A phenylalanine on a helix of the target, a DUF7793 domain-containing protein from Flavobacteriaceae, marked the binding site. It lay in a nonpolar strip of proline, valine and methionine side chains, bordered by charged residues.

Target sequence: MVSIENNYAFYKLDGRILYIRYHIGIVITLNAAVKIVADRIRLQDGVSYPALCDIRGVREVHKPARDYLALEGSVLLKAVAFIVENPMSEVLSMFYLKTTKPPVPTQSFQNQRDAERFLTDFL

Starting minibinder, 88 residues: PTALENSKNLLVEFQSVYDNFSEMKKVVDFLKELVKEPIEFVQFFKPAFLQIIYETETGDFSKGELKDFVKVMVQYLKIRIGRLKAAQ

Predicted structure:
């Protein structure tokens, strides 16, 4: 079990699944996106994982950040599950999926149990 | 008006904007008027709408991206209406 936190997110790696929870009220600027990805890649230490991304705290994602996440954000990821429980996070995930066409299996879920079930297919 | 009635009215508005999509300015003007509405759902999205307005006016947000956003709002409102009906 390894965990880190930066100004934008809390990360936890249990050896199987990479867990990322964005801080409540975060605005993801380009600078934030760069740091978010860099710290994720450093934590992964060259190993690919399926990721559970809790985006319920995200307030907005600027366009340059969205473009960056679409390009660099899939590095070392086998699959992505978003947790979306409120209208904002649900719309953000739908918009992201429609506009970026992530290169890995990516799906949104209302709760962590369903998200983890999805990710077990990509361990 | 109820959450269901507000969502149905918003769906009609977003669907019309999508079906008649022609100029980015018309969508921006729609969003600018929308954020003034004292509807809880709209006020929850206000920061996102304001950011899209800003990015569209500065040229960072493409016409295709703006059309995709309107489509996503239509799709989400349909889902929300279904959930609200099921909860009745």
């Amino acid at each position: 079990m390894v965990s880190i936190e930066n100004n934008y997110a809390f990360y936890k790696l249990d050896g199987r699944i990479l867990y990322i929870r964005y801080h409540i009220g975060i605005v993801i600027t380009l600078n934030a996106a760069v740091k978010i990805v860099a710290d994720r890649i450093r934590l992964q230490d060259g190993v690919s994982y399926p990721a559970l991304c809790d985006i319920r705290g995200v307030r907005e994602v600027h366009k340059p950040a969205r473009d960056y996440l679409a390009l660099e954000g899939s590095v070392l990821l086998k699959a992505v599950a978003f947790i979306v429980e409120n209208p904002m996070s649900e719309v953000l995930s739908m918009f992201y999926l429609k506009t970026t066409k992530p290169p890995v299996p990516t799906q949104s879920f209302q709760n962590q149990r369903d998200a983890e079930r999805f990710l077990t297919d990509f361990l | 008006p109820t959450a269901l009635e507000n969502s149905k009215n918003l769906l009609v508005e977003f669907q019309s904007v999508y079906d008649n999509f022609s100029e980015m300015k018309k969508v921006v003007d729609f969003l600018k008027e929308l954020v003034k509405e004292p509807i809880e759902f709209v006020q929850f999205f206000k920061p996102a709408f304001l950011q899209i307005i800003y990015e569209t006016e500065t040229g960072d947000f493409s016409k295709g991206e703006l059309k995709d956003f309107v489509k996503v709002m239509v799709q989400y409102l349909k889902i929300r209406i279904g959930r609200l009906k099921a909860a009745q």

Binder helices 3 and 4 covered that phenylalanine, F95, and the rest of the target's strip: P87, M88, V91 and M94. Each design was compared with the baseline, the best binder up to that point. All structures were computed models, and all binding outcomes were predictions drawn from them rather than measurements.

## Design 1: D60→Q

Binder loop residue D60 grazed target K63. The D60→Q variant was predicted to enhance affinity and became the baseline. The glutamine lightly touched target K63 and P64, contacts too slight to explain the gain.

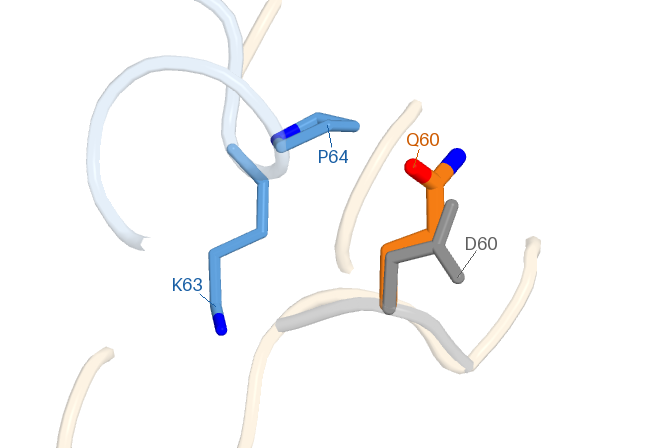
D60→Q beside target K63 and P64, with the old side chain gray, the new one orange and target residues blue. The close-ups each come from a single predicted structure, whose polar contacts are dashed; the text follows the consensus of the predictions, so the two can differ.

## Design 2: E55→Y + F69→W + Y76→M

Binder E55 hydrogen-bonded to the backbone of target K63, F69 rested on target F95, and Y76 covered target P87, E90, V91 and M94. The prediction made this combination a heavy loser for binding. No reliable pose emerged. Disturbing polar and aromatic contacts together probably cost too much, though no single mutation could be blamed.

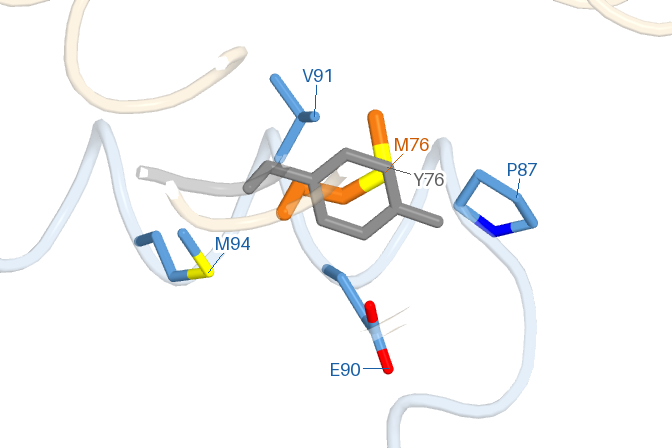
Y76→M with target P87, E90, V91 and M94.

## Design 3: F61→I + E65→R

Binder F61 lay against target F95, and E65 formed a salt bridge with target K63 while sitting near the like-charged target D67. The binder bearing both mutations was predicted to stick far worse than the baseline, and it could not be placed with confidence. Arginine may have repelled target K63, but its effect was not separated from the loss of the ring.

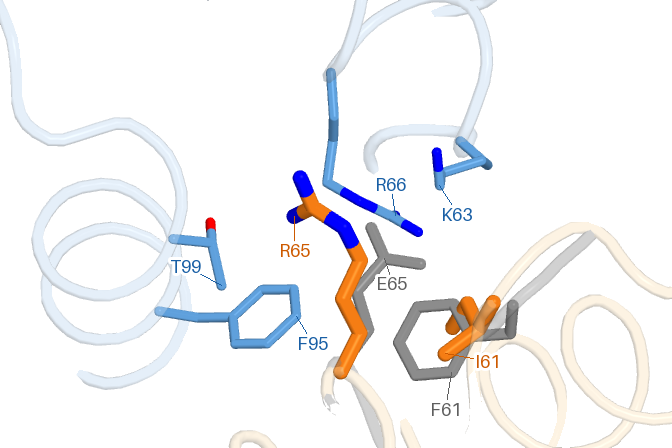
F61→I + E65→R laid onto the earlier design's pose, with target K63, R66, F95 and T99.

## Design 4: F69→M + R83→Q

On binder helix 4, F69 contacted target F95 and R83 paired with target E90. The variant was computed to reduce affinity sharply, and its position on the target was uncertain. Flexible methionine may have replaced the flat ring poorly, and neutral glutamine could not form a salt bridge; either could have been responsible.

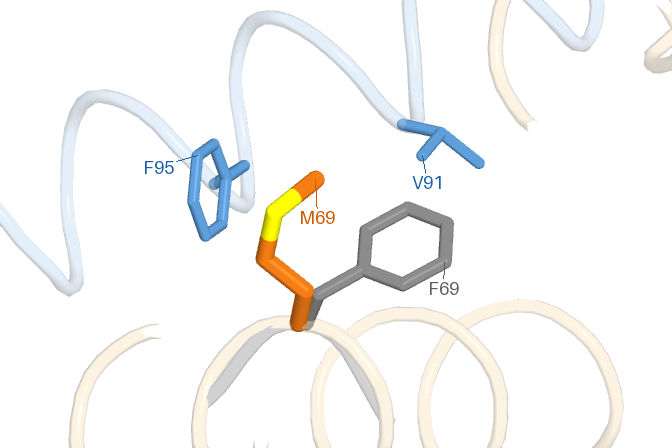
F69→M superposed on the earlier design's pose, with target V91 and F95.

## Design 5: Q51→H + E55→Q + D68→K

Binder Q51 brushed target E60 and H62, E55 held the backbone of target K63, and D68 lay against target K98 and T99. This set lost by a wide margin in predicted binding and gave no dependable complex. Removing acids and adding a lysine plausibly suited the nearby target lysines poorly.

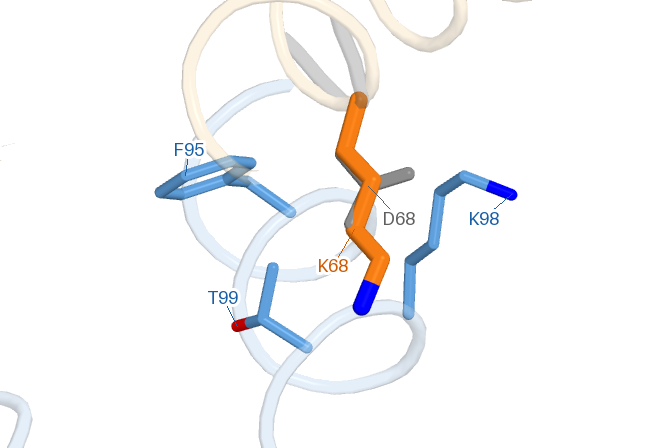
D68→K laid onto the earlier design's pose, with target F95, K98 and T99.

## Design 6: F45→L + I79→K

Binder F45 sat against target P87, M88 and V91, while I79 skimmed target E90 and M94. The double mutant was expected to bind better than the baseline and replaced it. L45 kept the same partners, and K79 just reached target E90. Elsewhere, binder P47 gained contact with target M88 and I52 with target F95, while D68 left target T99. The smaller leucine may have let helix 3 settle closer, although neither mutation was tested alone.

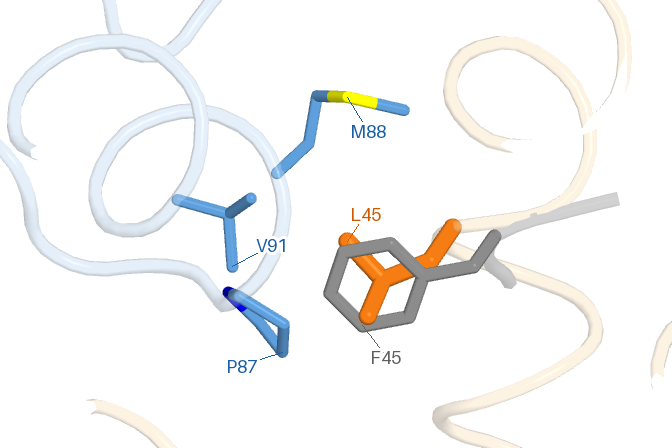
F45→L against target P87, M88 and V91.

## Design 7: K71→Y

Binder K71 rested against target K98, bringing like charges together. The mutation was predicted to be affinity-neutral and was not kept. Tyrosine also leaned on target K98, so relieving the repulsion apparently counted for little.

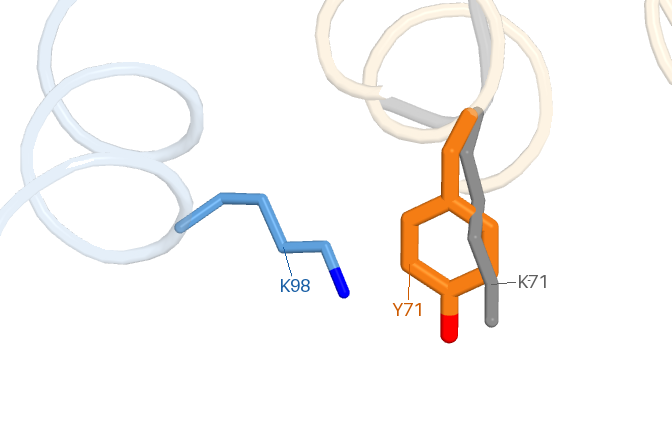
K71→Y beside target K98.

## Design 8: Q51→R

Binder Q51 made only glancing contact with target loop residues E60, V61 and H62. In the models, Q51→R was a winner for binding, and it was carried forward. The arginine packed against target E60 and H62, forming a salt bridge with the first and a hydrogen bond with the second, and binder D68 regained target T99. Arginine's reach and positive charge probably engaged a loop that glutamine had only approached.

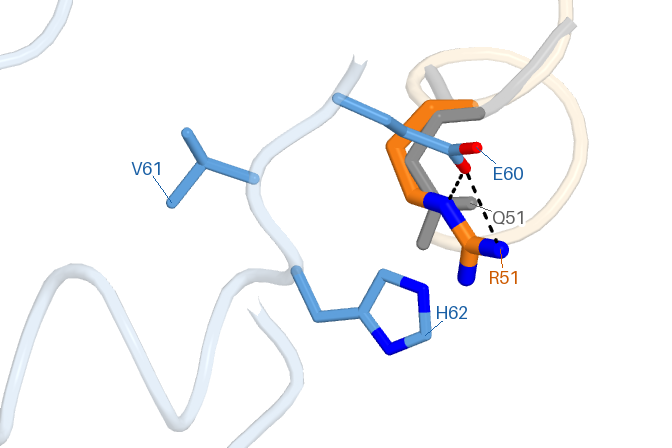
Q51→R with target E60, V61 and H62.

## Design 9: L45→Y

Binder L45 nestled among target P87, M88 and V91. With tyrosine there, the binder was predicted to hold the target far less well than the baseline, and no trustworthy pose was found. Since both leucine and phenylalanine had fitted, the likely problem was the added length and polarity of the hydroxyl on a nonpolar patch.

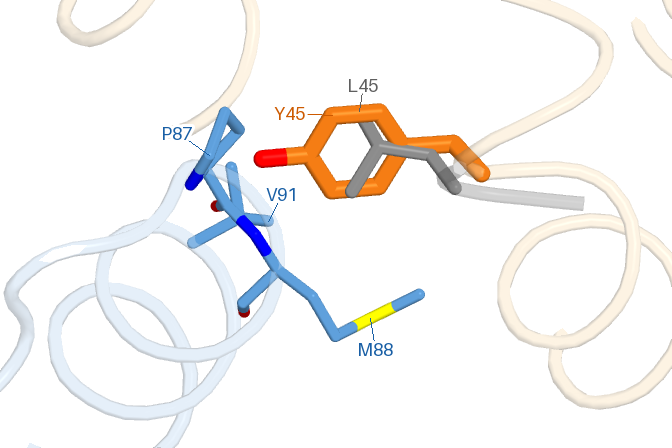
L45→Y with target P87, M88 and V91.

## Design 10: F44→I + K71→Y

Binder F44 touched target P87, and K71 touched target K98. The pair enhanced computed affinity and became the baseline. Both new side chains kept those partners. Because K71→Y alone had been neutral on an earlier baseline, isoleucine was the likelier contributor, but the contacts did not show why.

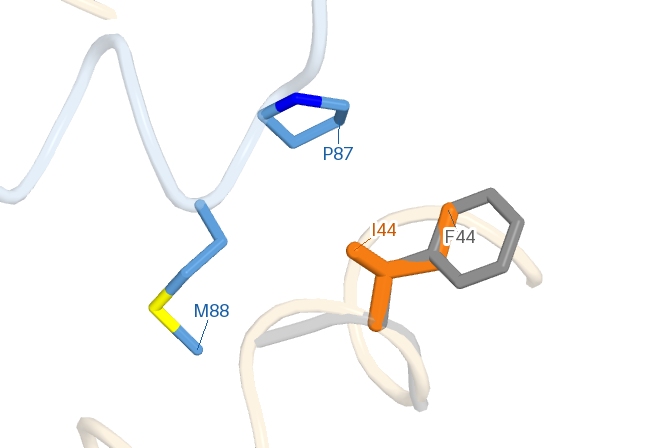
F44→I near target P87 and M88.

## Design 11: I52→F + E65→A

Binder I52 contacted target F95, and E65 was salt-bridged to target K63. The combination was a loser for predicted binding. F52 still met target F95, but A65 only grazed that ring, and binder F61 lost contact with target K63. The missing salt bridge or crowding by the larger side chain could account for the decline.

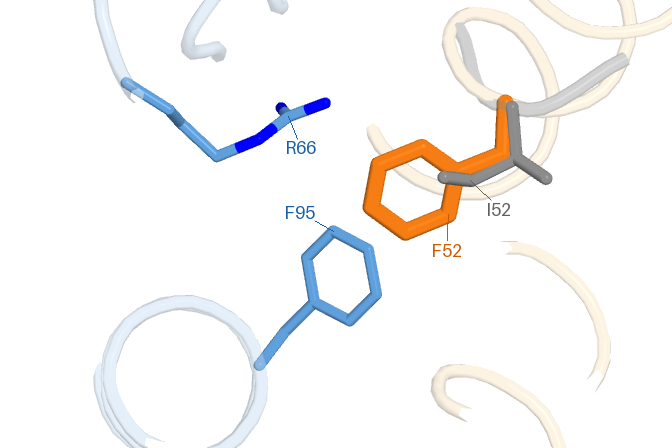
I52→F with target R66 and F95.

## Design 12: Q60→E + F61→L + K79→I

Binder Q60 skimmed target K63 and P64, F61 lay on target K63 and F95, and K79 lay on target M94. The triple mutant was modelled as binding better than the baseline, and all three mutations were kept, restoring the original I79.

The new side chains made only light contacts: binder E60 with target K63 and P64, L61 with target R66 and F95, and I79 with target E90 and M94. Binder F41 gained target P87 and E65 gained target T99, while R51 lost its packing against target E60. An acid near target K63 or a small shift in seating may have helped, but the contributions were not separable.

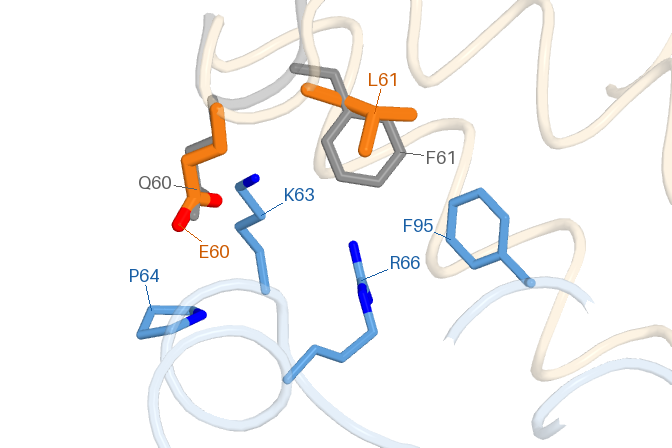
Q60→E + F61→L with target K63, P64, R66 and F95.

## Design 13: E23→D

Binder E23 lay in a loop with no persistent target contact. Shortening it was affinity-neutral in the prediction, and the baseline stood. Aspartate likewise made no lasting contact, as suited a conservative change away from the interface.

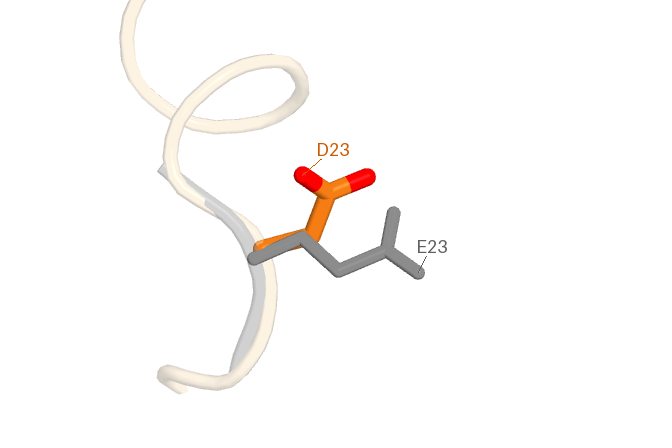
E23→D, with no target residue near enough to draw.

## Design 14: V72→E

Binder V72 sat among target M94, F95 and K98. V72→E lost heavily in computed binding. The glutamate still touched target M94 and K98 but no longer met F95. Placing a charge against this nonpolar surface probably carried a desolvation cost that the neighboring lysine did not repay.

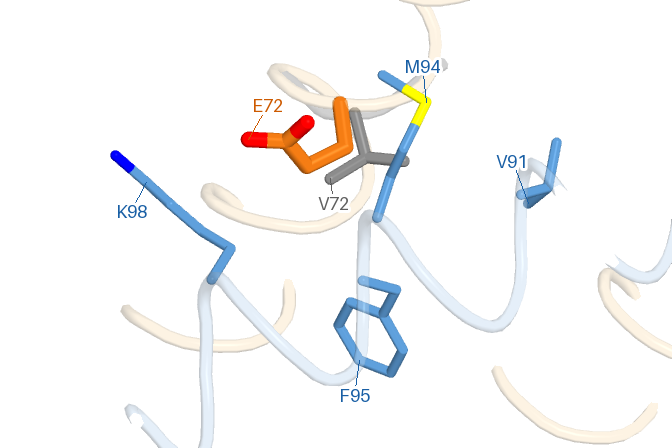
V72→E with target V91, M94, F95 and K98.

## Design 15: A48→L + T58→S

Binder A48 contacted target M88, whereas T58 had no stable partner on the target. This binder was expected to stick about as well as the baseline and was not adopted. L48 reached target V91 as well as M88, but binder I44 lost target P87, so the changes may have offset each other.

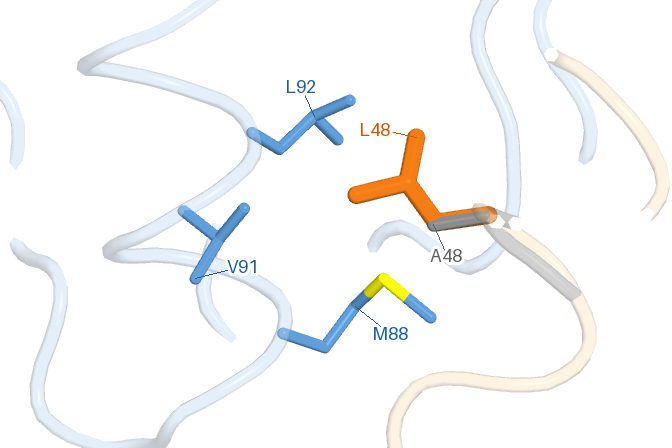
A48→L with target M88, V91 and L92.

## Design 16: V72→M + Y76→W

Binder V72 met target M94, F95 and K98, and Y76 spanned target P87, E90, V91 and M94. Enlarging both greatly reduced predicted affinity. M72 traded target K98 for V91, and W76 hydrogen-bonded to target E90. However, binder F41 lost target P87 and L45 lost target M88, suggesting that extra bulk on helix 4 pushed helix 3 away.

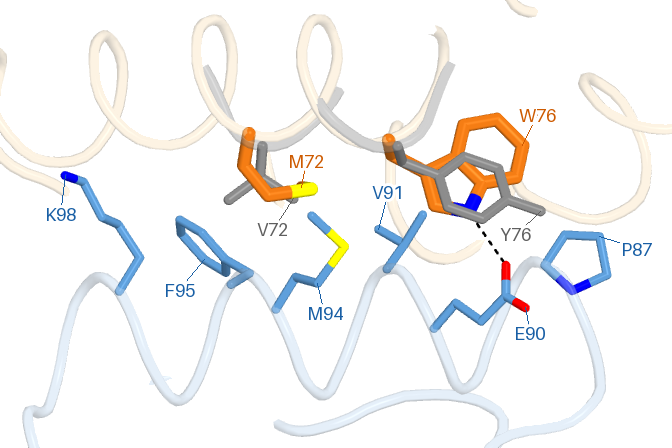
V72→M + Y76→W with target P87, E90, V91, M94, F95 and K98.

## Design 17: I52→F + E55→D

Binder I52 touched target F95, while E55 bonded to the backbone of target K63 and formed a salt bridge with target R66. The models made this pair a loser for binding. F52 stayed on target F95, but D55 lost both polar interactions and merely brushed target K63. Aspartate was probably too short, although I52→F, shared with design 11, may also have contributed.

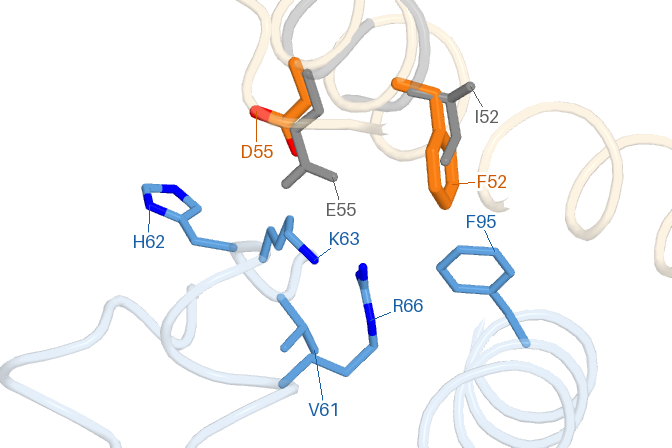
I52→F + E55→D with target V61, H62, K63, R66 and F95.

## Design 18: F41→L + Y71→D

Binder F41 rested on target P87, and Y71 on target K98. The variant was predicted to bind about as well as the baseline, which was retained. L41 preserved its contact, and D71 added a salt bridge to target K98. Together with design 7, this suggested that charge mattered little at binder position 71.

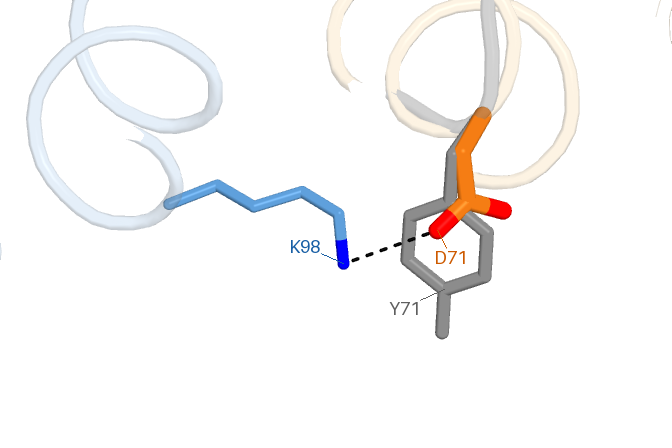
Y71→D beside target K98.

## Design 19: P38→K + A48→T + R83→K

Binder P38 had no consistent target contact, A48 touched target M88, and R83 paired with target E90. The set was neutral for computed affinity and was not kept. K38 found no partner, T48 grazed target M88, V91 and L92, and K83 maintained the salt bridge. Either basic side chain seemed adequate opposite target E90.

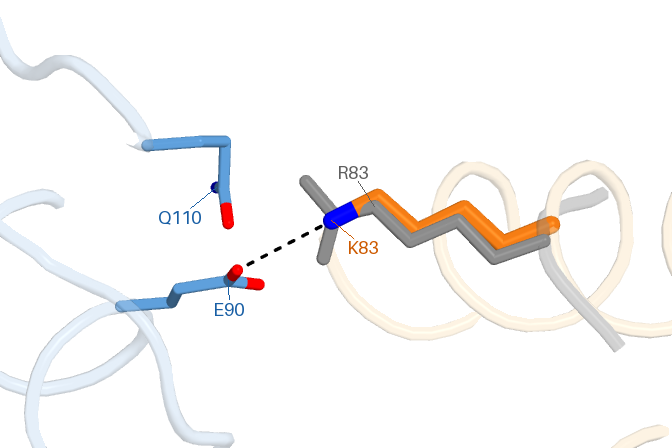
R83→K with target E90 and Q110.

## The final binder and the target's preferences

Design 12 was the best overall, with predicted binding far better than that of the start. It carried F44→I + F45→L + Q51→R + D60→E + F61→L + K71→Y.

Final sequence: PTALENSKNLLVEFQSVYDNFSEMKKVVDFLKELVKEPIEFVQILKPAFLRIIYETETGELSKGELKDFVYVMVQYLKIRIGRLKAAQ

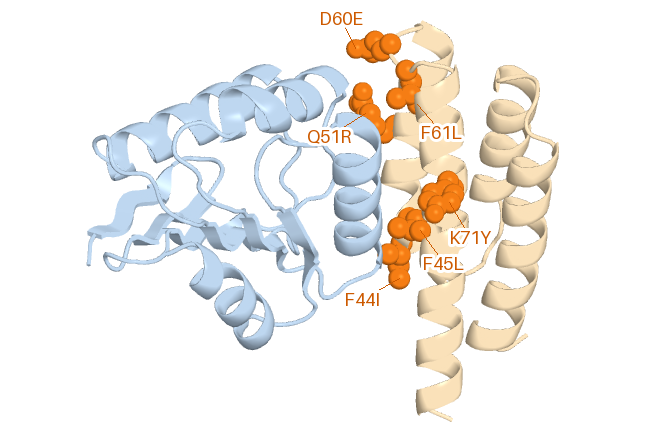
The final complex, with the target pale blue, the binder pale orange and side chains that differ from the start as orange spheres.

The predictions favored closely fitted nonpolar side chains over the target's strip from P87 to F95. In the best binder, L45, M73 and Y76 surrounded target V91, while I52, F69 and V72 met target F95. Single mutations argued most directly against tyrosine at binder position 45 and an acid at 72. Designs that enlarged binder I52 or replaced F69 or Y76 also fared worse, though always alongside other mutations.

Around the strip, the models favored long, charged side chains. The clearest case was arginine at binder position 51, facing target E60 and H62. Combined mutations supported keeping glutamate at binder positions 55 and 65, near target R66 and K63, and arginine or lysine at 83, opposite target E90. Binder positions 41, 48 and 71 appeared more permissive. Overall, the predictions favored preserving reach and charge pairing at the rim while avoiding added bulk or charge in the nonpolar center.